An arginine projects from a helix beside a threonine and a valine, placing a positive charge at the edge of a small, largely nonpolar patch. This site belongs to the target, a helix-turn-helix transcriptional regulator from Streptosporangiales, and the binder is a nanobody. Every structure and binding effect below, however plausible, is a prediction and not a measurement.

Target sequence: MRLLPHPATEDIELTEVLRALADPIRLKIVARLATVGEMTCGEATDHLGVHKSTASHHHRALREAGVVYTKQEGRLKYISLRRYDLDARFPGLLDSVITASGDHPADATSGPRPPDATSGDHQAVAASGERGRD

Starting nanobody: EVQLLESGGGEVQPGGSLRLSCAASGFTISTNDVSWYRQAPGKQREWVSVINSAGRILYAESVKGRFTISRDNAKNTLYLQMSSLRAEDTAVYYCAKLEPLRGGVITKYWGQGTLVTVKP

Numbering is sequential along each chain, with no antibody scheme. Initially, the binder's Trp47, Val50 and Leu58 cover the target's patch around Val36, while CDR3 reaches the target's Glu38 and Tyr84. Each candidate makes one edit to the current lead, at first the starting nanobody, and is compared with it.

## Candidate 1: L58Q

The binder's Leu58, in CDR2, rests against the target's Arg32, Thr35 and Val36. Glutamine is predicted to be neutral and is not kept. In a shifted pose, it retains these neighbours and hydrogen-bonds to Arg32, perhaps trading hydrophobic contact for polar contact.

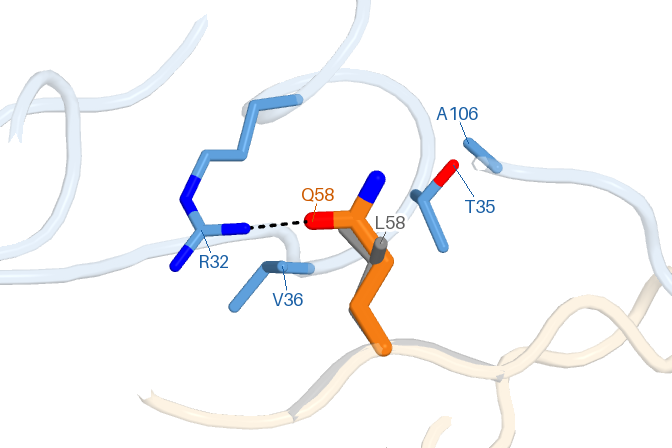
L58Q, with the old binder overlaid on the new pose, the old side chain gray, the new one orange and the target's Arg32, Thr35 and Val36 blue. Here and below, any dashes link polar atoms that lie close in one sampled model; the text counts only contacts that most of the models share.

## Candidate 2: K108E

This edit reverses the charge of Lys108 in CDR3, which forms a salt bridge with the target's Glu38. Predicted affinity decreases sharply, so lysine stays. No reliable pose emerges, plausibly because two carboxylates now repel where opposite charges once paired.

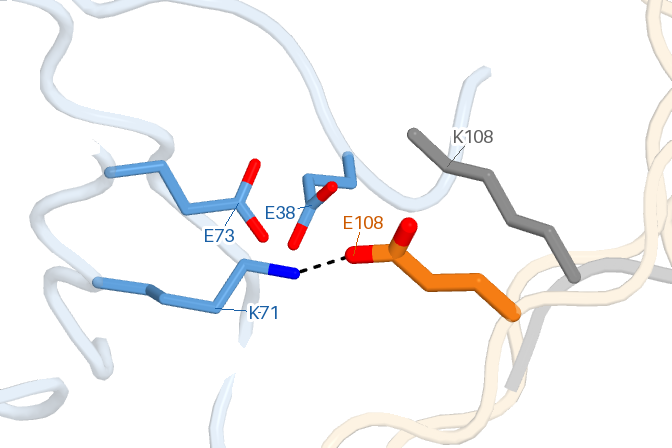
K108E with the target's Glu38, Lys71 and Glu73.

## Candidate 3: R56L

Arg56, in CDR2, only grazes the target's Thr35 and Asp103. Leucine is predicted to be strongly deleterious and is discarded. The binder cannot be placed with confidence, and the arginine's sparse contacts do not explain so large a loss.

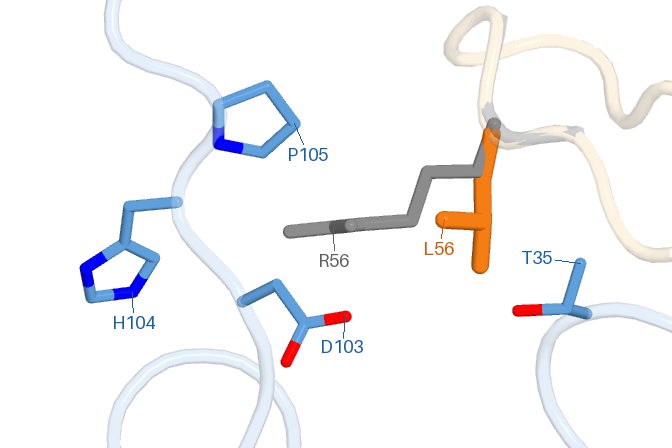
R56L overlaid on the earlier pose, near the target's Thr35 and Asp103.

## Candidate 4: I106P

Proline replaces Ile106 of CDR3, which lies against the target's Glu38. Predicted affinity is essentially unchanged, and the current lead stands. The proline meets the target's Ser80 as the pose shifts. The binder's Val105 reaches the target's Lys71 while its Leu58 leaves the target's Val36, changes that may cancel.

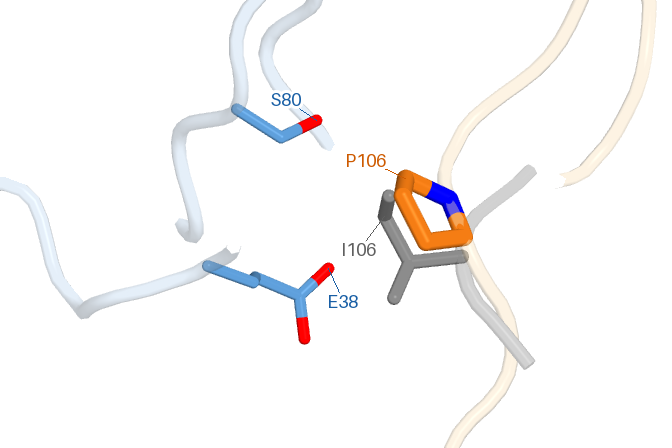
I106P with the target's Glu38 and Ser80.

## Candidate 5: R56I

Isoleucine takes the place of the binder's Arg56, at the fringe of the target's Thr35 and Asp103. Predicted affinity is lower, so arginine remains. The resulting pose is uncertain. Like leucine, isoleucine removes a charge that may attract Asp103 from a distance.

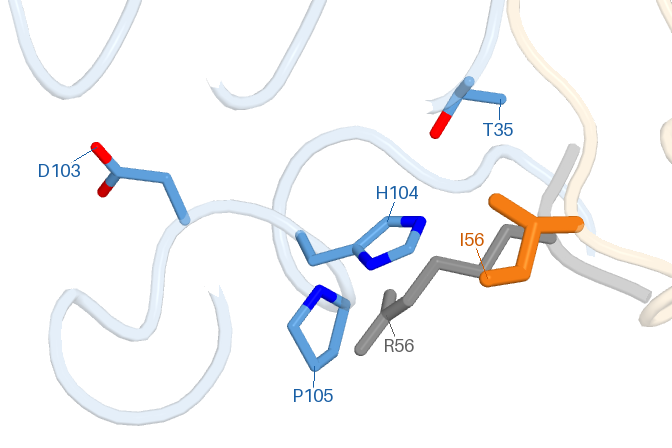
R56I with the target's Thr35, Asp103 and His104.

## Candidate 6: L58D

Aspartate replaces the binder's Leu58, which touches the target's Arg32, Thr35 and Val36. Predicted affinity increases, and this candidate becomes the current lead. In a different pose, Asp58 forms a salt bridge with Arg32 and still contacts Val36. Charge pairing probably supplies what the uncharged glutamine could not.

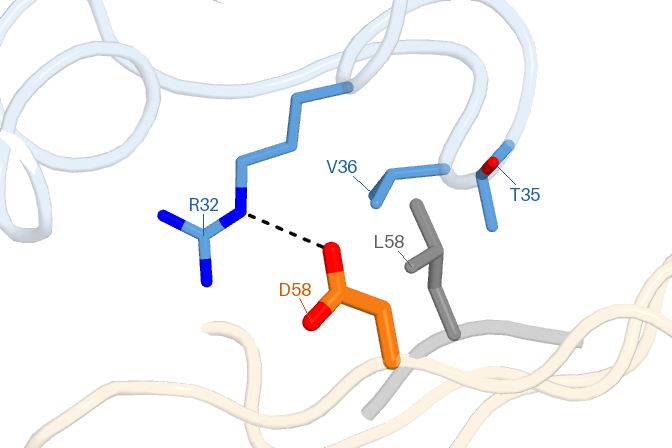
L58D with the target's Arg32, Thr35 and Val36.

## Candidate 7: D58S

The binder's new Asp58, paired with the target's Arg32 and touching its Val36, becomes serine. The edit is predicted to be severely damaging and is dropped. No dependable pose results, consistent with a short, uncharged side chain being unable to replace the salt bridge.

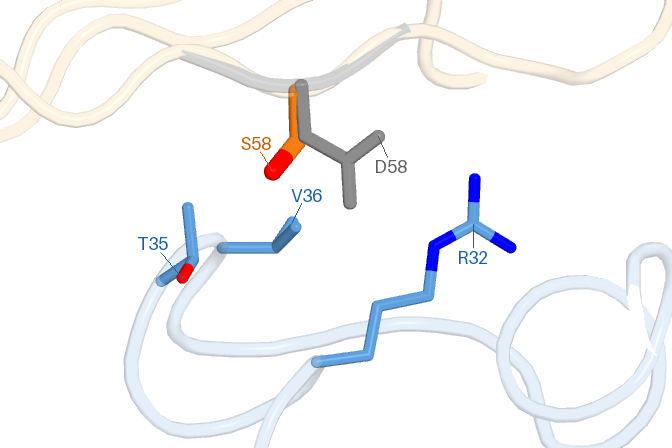
D58S overlaid on the earlier pose, near the target's Arg32, Thr35 and Val36.

## Candidate 8: V105P

Val105, in CDR3, has no steady contact with the target. Proline is predicted to be beneficial and joins Asp58 in the current lead. It settles against the target's Leu3 and Lys71. With the shift in pose, the binder's Gly104 gains a backbone hydrogen bond to the target's Tyr69, and its Pro100 meets the target's Tyr84. Proline restricts backbone rotation and may hold the loop in a shape that fits.

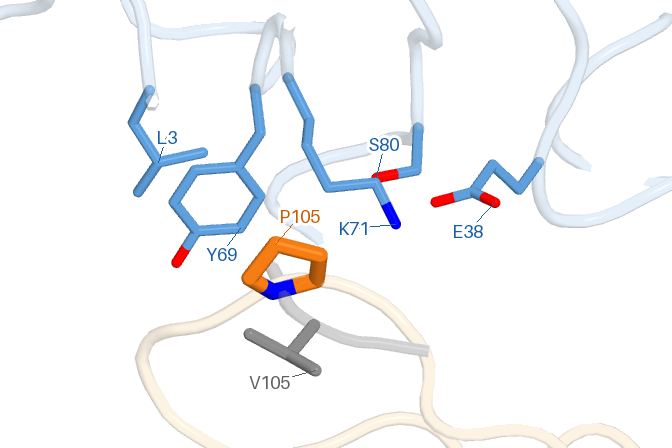
V105P with the target's Leu3, Tyr69 and Lys71.

## Candidate 9: P100K

Lysine replaces Pro100 of CDR3, which leans on the target's Tyr84. The edit is predicted to be tolerated, without gain, and is not adopted. Lysine finds no stable partner, and the binder's Pro105 loses the target's Lys71, suggesting that neither lost contact contributes much.

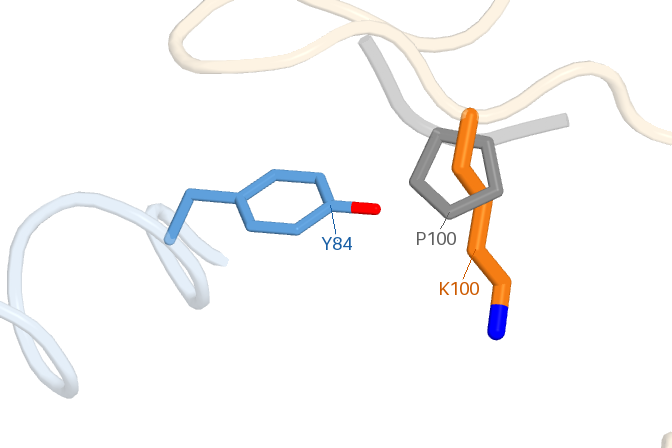
P100K with the target's Tyr84.

## Candidate 10: D58Q

Glutamine is substituted for the binder's Asp58, which bridges to the target's Arg32 and touches its Val36. Predicted affinity is much lower, and aspartate stays. Gln58 contacts the target's Thr35 and Val36, but the pose moves and the binder's Asn52 loses its hydrogen bond to the Thr35 backbone. The salt bridge may therefore also position the rest of CDR2.

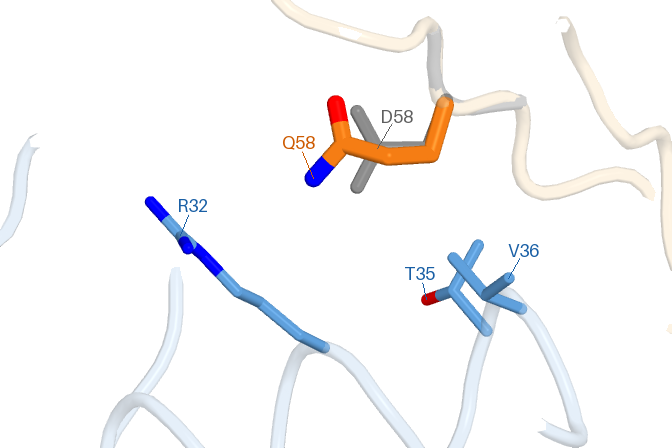
D58Q, with the old binder overlaid on the new pose, near the target's Arg32, Thr35 and Val36.

## Candidate 11: R56Y

The binder's Arg56 now brushes the target's Thr35, Asp103, His104 and Asp107. With tyrosine, predicted affinity decreases, and the edit is set aside. The ring lies against His104 in a shifted pose. All three replacements remove a positive charge near acidic target residues, a possible common cause of their losses.

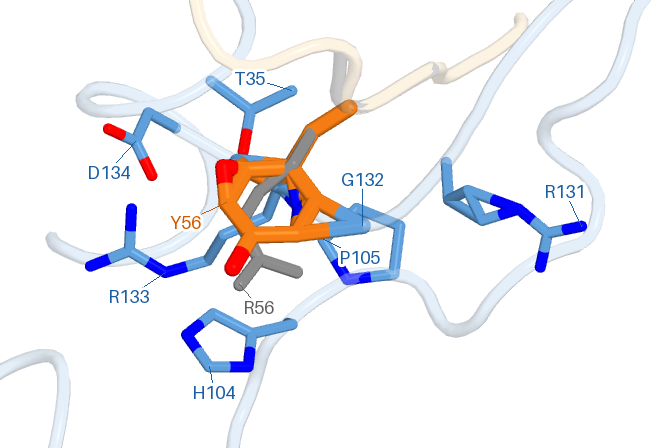
R56Y, with the old binder overlaid on the new pose, near the target's Thr35 and His104.

## Candidate 12: N52Q

This edit adds a methylene group to Asn52 of CDR2, which hydrogen-bonds to the backbone of the target's Thr35. It is predicted to be highly deleterious and is rejected. No convincing pose is found. Hydrogen bonds demand precise geometry, and the longer amide may overshoot its partner.

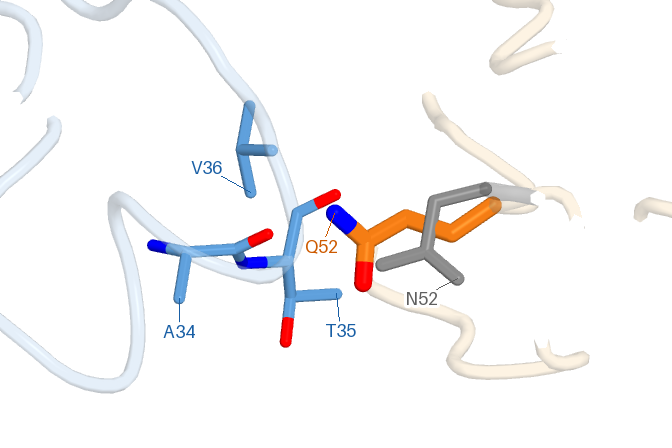
N52Q overlaid on the earlier pose, near the target's Ala34, Thr35 and Val36.

## Candidate 13: K108R

The binder's Lys108 pairs with the target's Glu38, close to the target's positively charged Lys71. Predicted affinity is lower with arginine, so lysine is retained. The pose shifts, but arginine keeps both relationships and also rests against Glu38. The contacts do not explain the loss, although the bulkier group may fit less well.

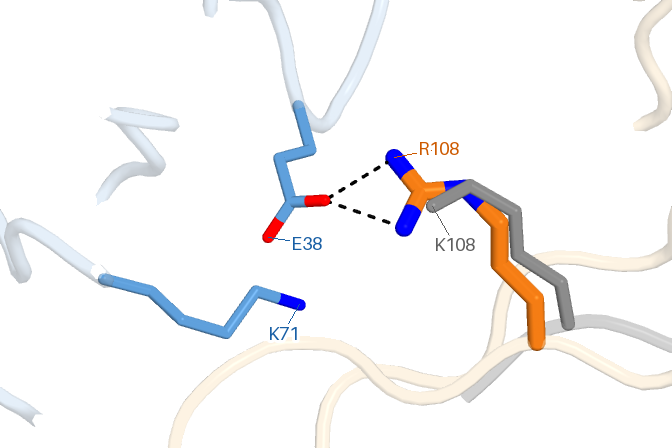
K108R with the target's Glu38 and Lys71.

## Candidate 14: P100Y

Tyrosine replaces the binder's Pro100, which touches the target's Tyr84. The edit is predicted to be advantageous and enters the current lead. Tyr100 contacts both Arg83 and Tyr84 on the target, and a broad aromatic ring plausibly suits their flat side-chain groups. As the pose shifts, new hydrogen bonds link the binder's Asn52 to the target's Ala34 backbone and the binder's Gly103 backbone to the target's Asp85, which may also help.

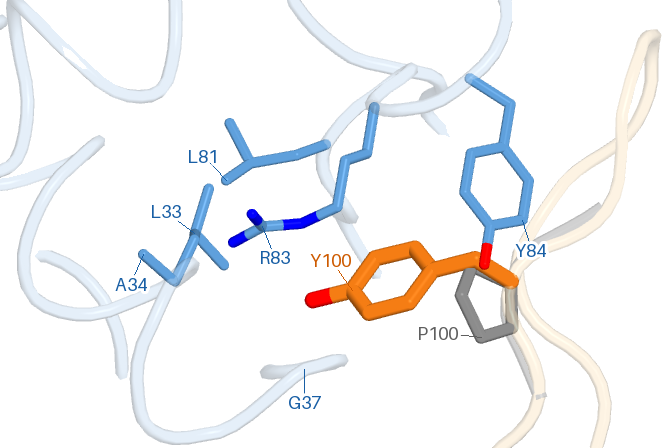
P100Y, with the old binder overlaid on the new pose, near the target's Arg83 and Tyr84.

## Candidate 15: G104F

Gly104, in CDR3, makes a backbone hydrogen bond to the target's Tyr69. Predicted affinity decreases steeply with phenylalanine, and glycine stays. The ring reaches the target's Leu3 and Tyr69, but the hydrogen bond disappears and the binder's Tyr100 leaves the target's Arg83. The loop probably needs glycine's small size or backbone freedom.

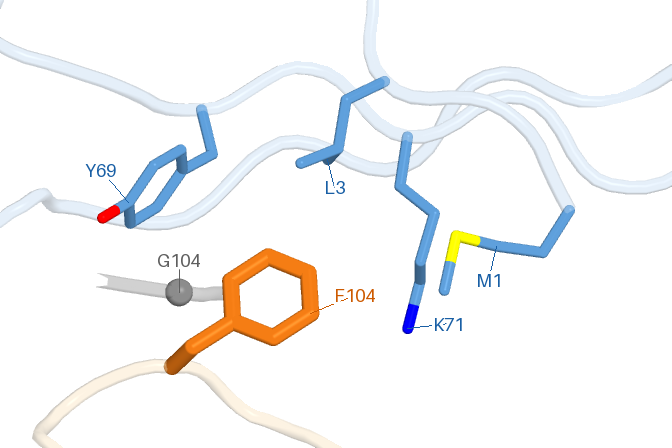
G104F with the target's Leu3 and Tyr69.

## Candidate 16: S30R

Ser30, in CDR1, scarcely reaches the target's Gln123. Arginine is predicted to be neutral and is not carried forward. Although the pose shifts, it makes no lasting contact, probably because this position lies at the margin of the interface.

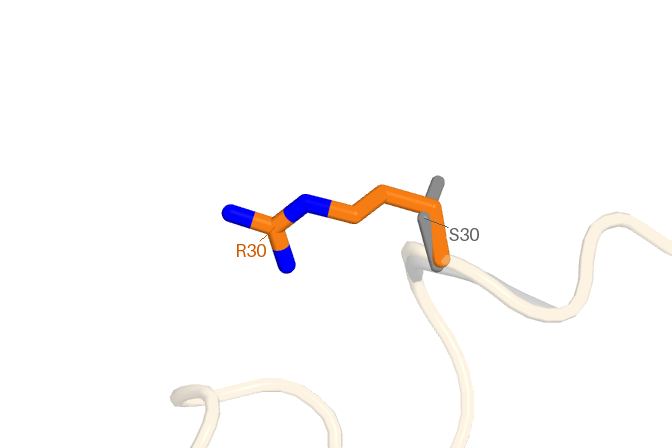
S30R, with the old binder overlaid on the new pose and no target residue close enough to draw.

## Candidate 17: S30W

Tryptophan replaces the same binder serine, in glancing contact with the target's Gln123. Predicted affinity stays about level, leaving the current lead in place. The large ring also finds no steady partner, suggesting that it faces mostly solvent.

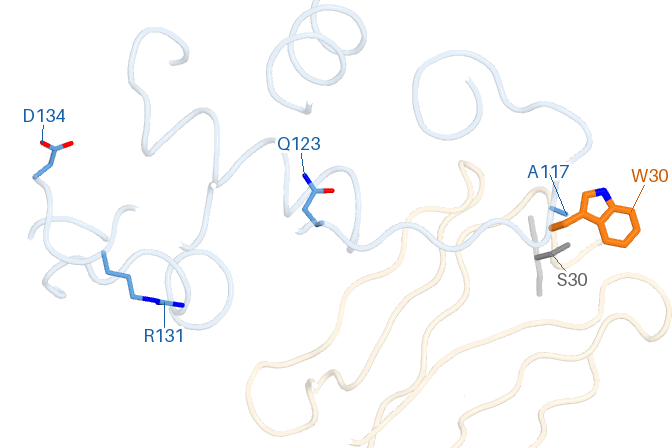
S30W with the target's Ala117, Gln123, Arg131 and Asp134.

## Candidate 18: D58S

Serine again replaces the binder's Asp58, partner of the target's Arg32 and Val36, now in a binder carrying Tyr100 and Pro105. Predicted affinity is lower, and aspartate is kept. Ser58 only skims the target's helix, and the binder's Tyr59 loses its backbone hydrogen bond to Arg32. The penalty is milder than before, perhaps because the edited CDR3 helps hold the binder in place.

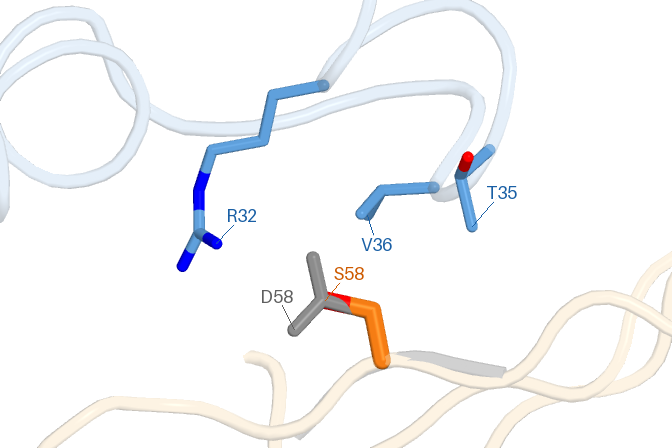
D58S with the target's Arg32, Thr35 and Val36.

## The resulting design

Candidate 14, carrying L58D, P100Y and V105P, is the best overall. Its predicted affinity is much higher than that of the starting nanobody, and its interface is modelled with confidence.

Final sequence: EVQLLESGGGEVQPGGSLRLSCAASGFTISTNDVSWYRQAPGKQREWVSVINSAGRIDYAESVKGRFTISRDNAKNTLYLQMSSLRAEDTAVYYCAKLEYLRGGPITKYWGQGTLVTVKP

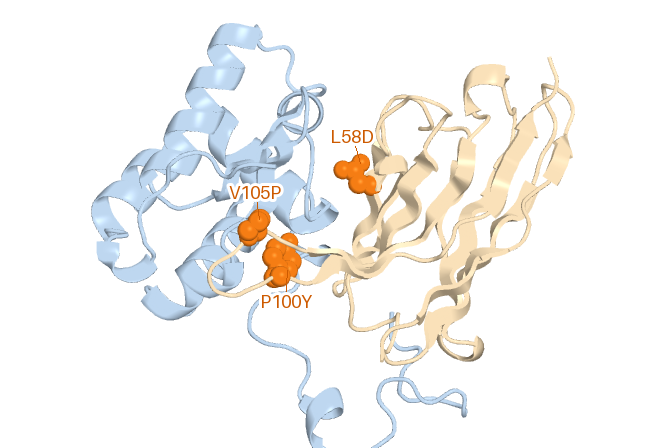
The final complex, with the target pale blue, the binder pale orange and side chains that differ from the start as orange spheres.

At the target's Arg32 helix, the predictions favor a binder with aspartate at 58 for the salt bridge and asparagine at 52 for hydrogen bonds to the backbone. The binder's Trp47 and Val50, never varied, cover the target's Val36. In CDR3, the predictions favor tyrosine at 100 against the target's Arg83 and Tyr84, glycine at 104 and proline at 105 beside the target's Tyr69, and lysine at 108 opposite the target's Glu38.

They argue against removing the binder's charge at 58, lengthening its Asn52, adding bulk at 104, or exchanging its Lys108 for glutamate or even arginine. Enlarging the binder's Ser30 offers no predicted gain, whereas its Arg56, despite similarly faint contacts, is favored over the aliphatic and aromatic replacements tried.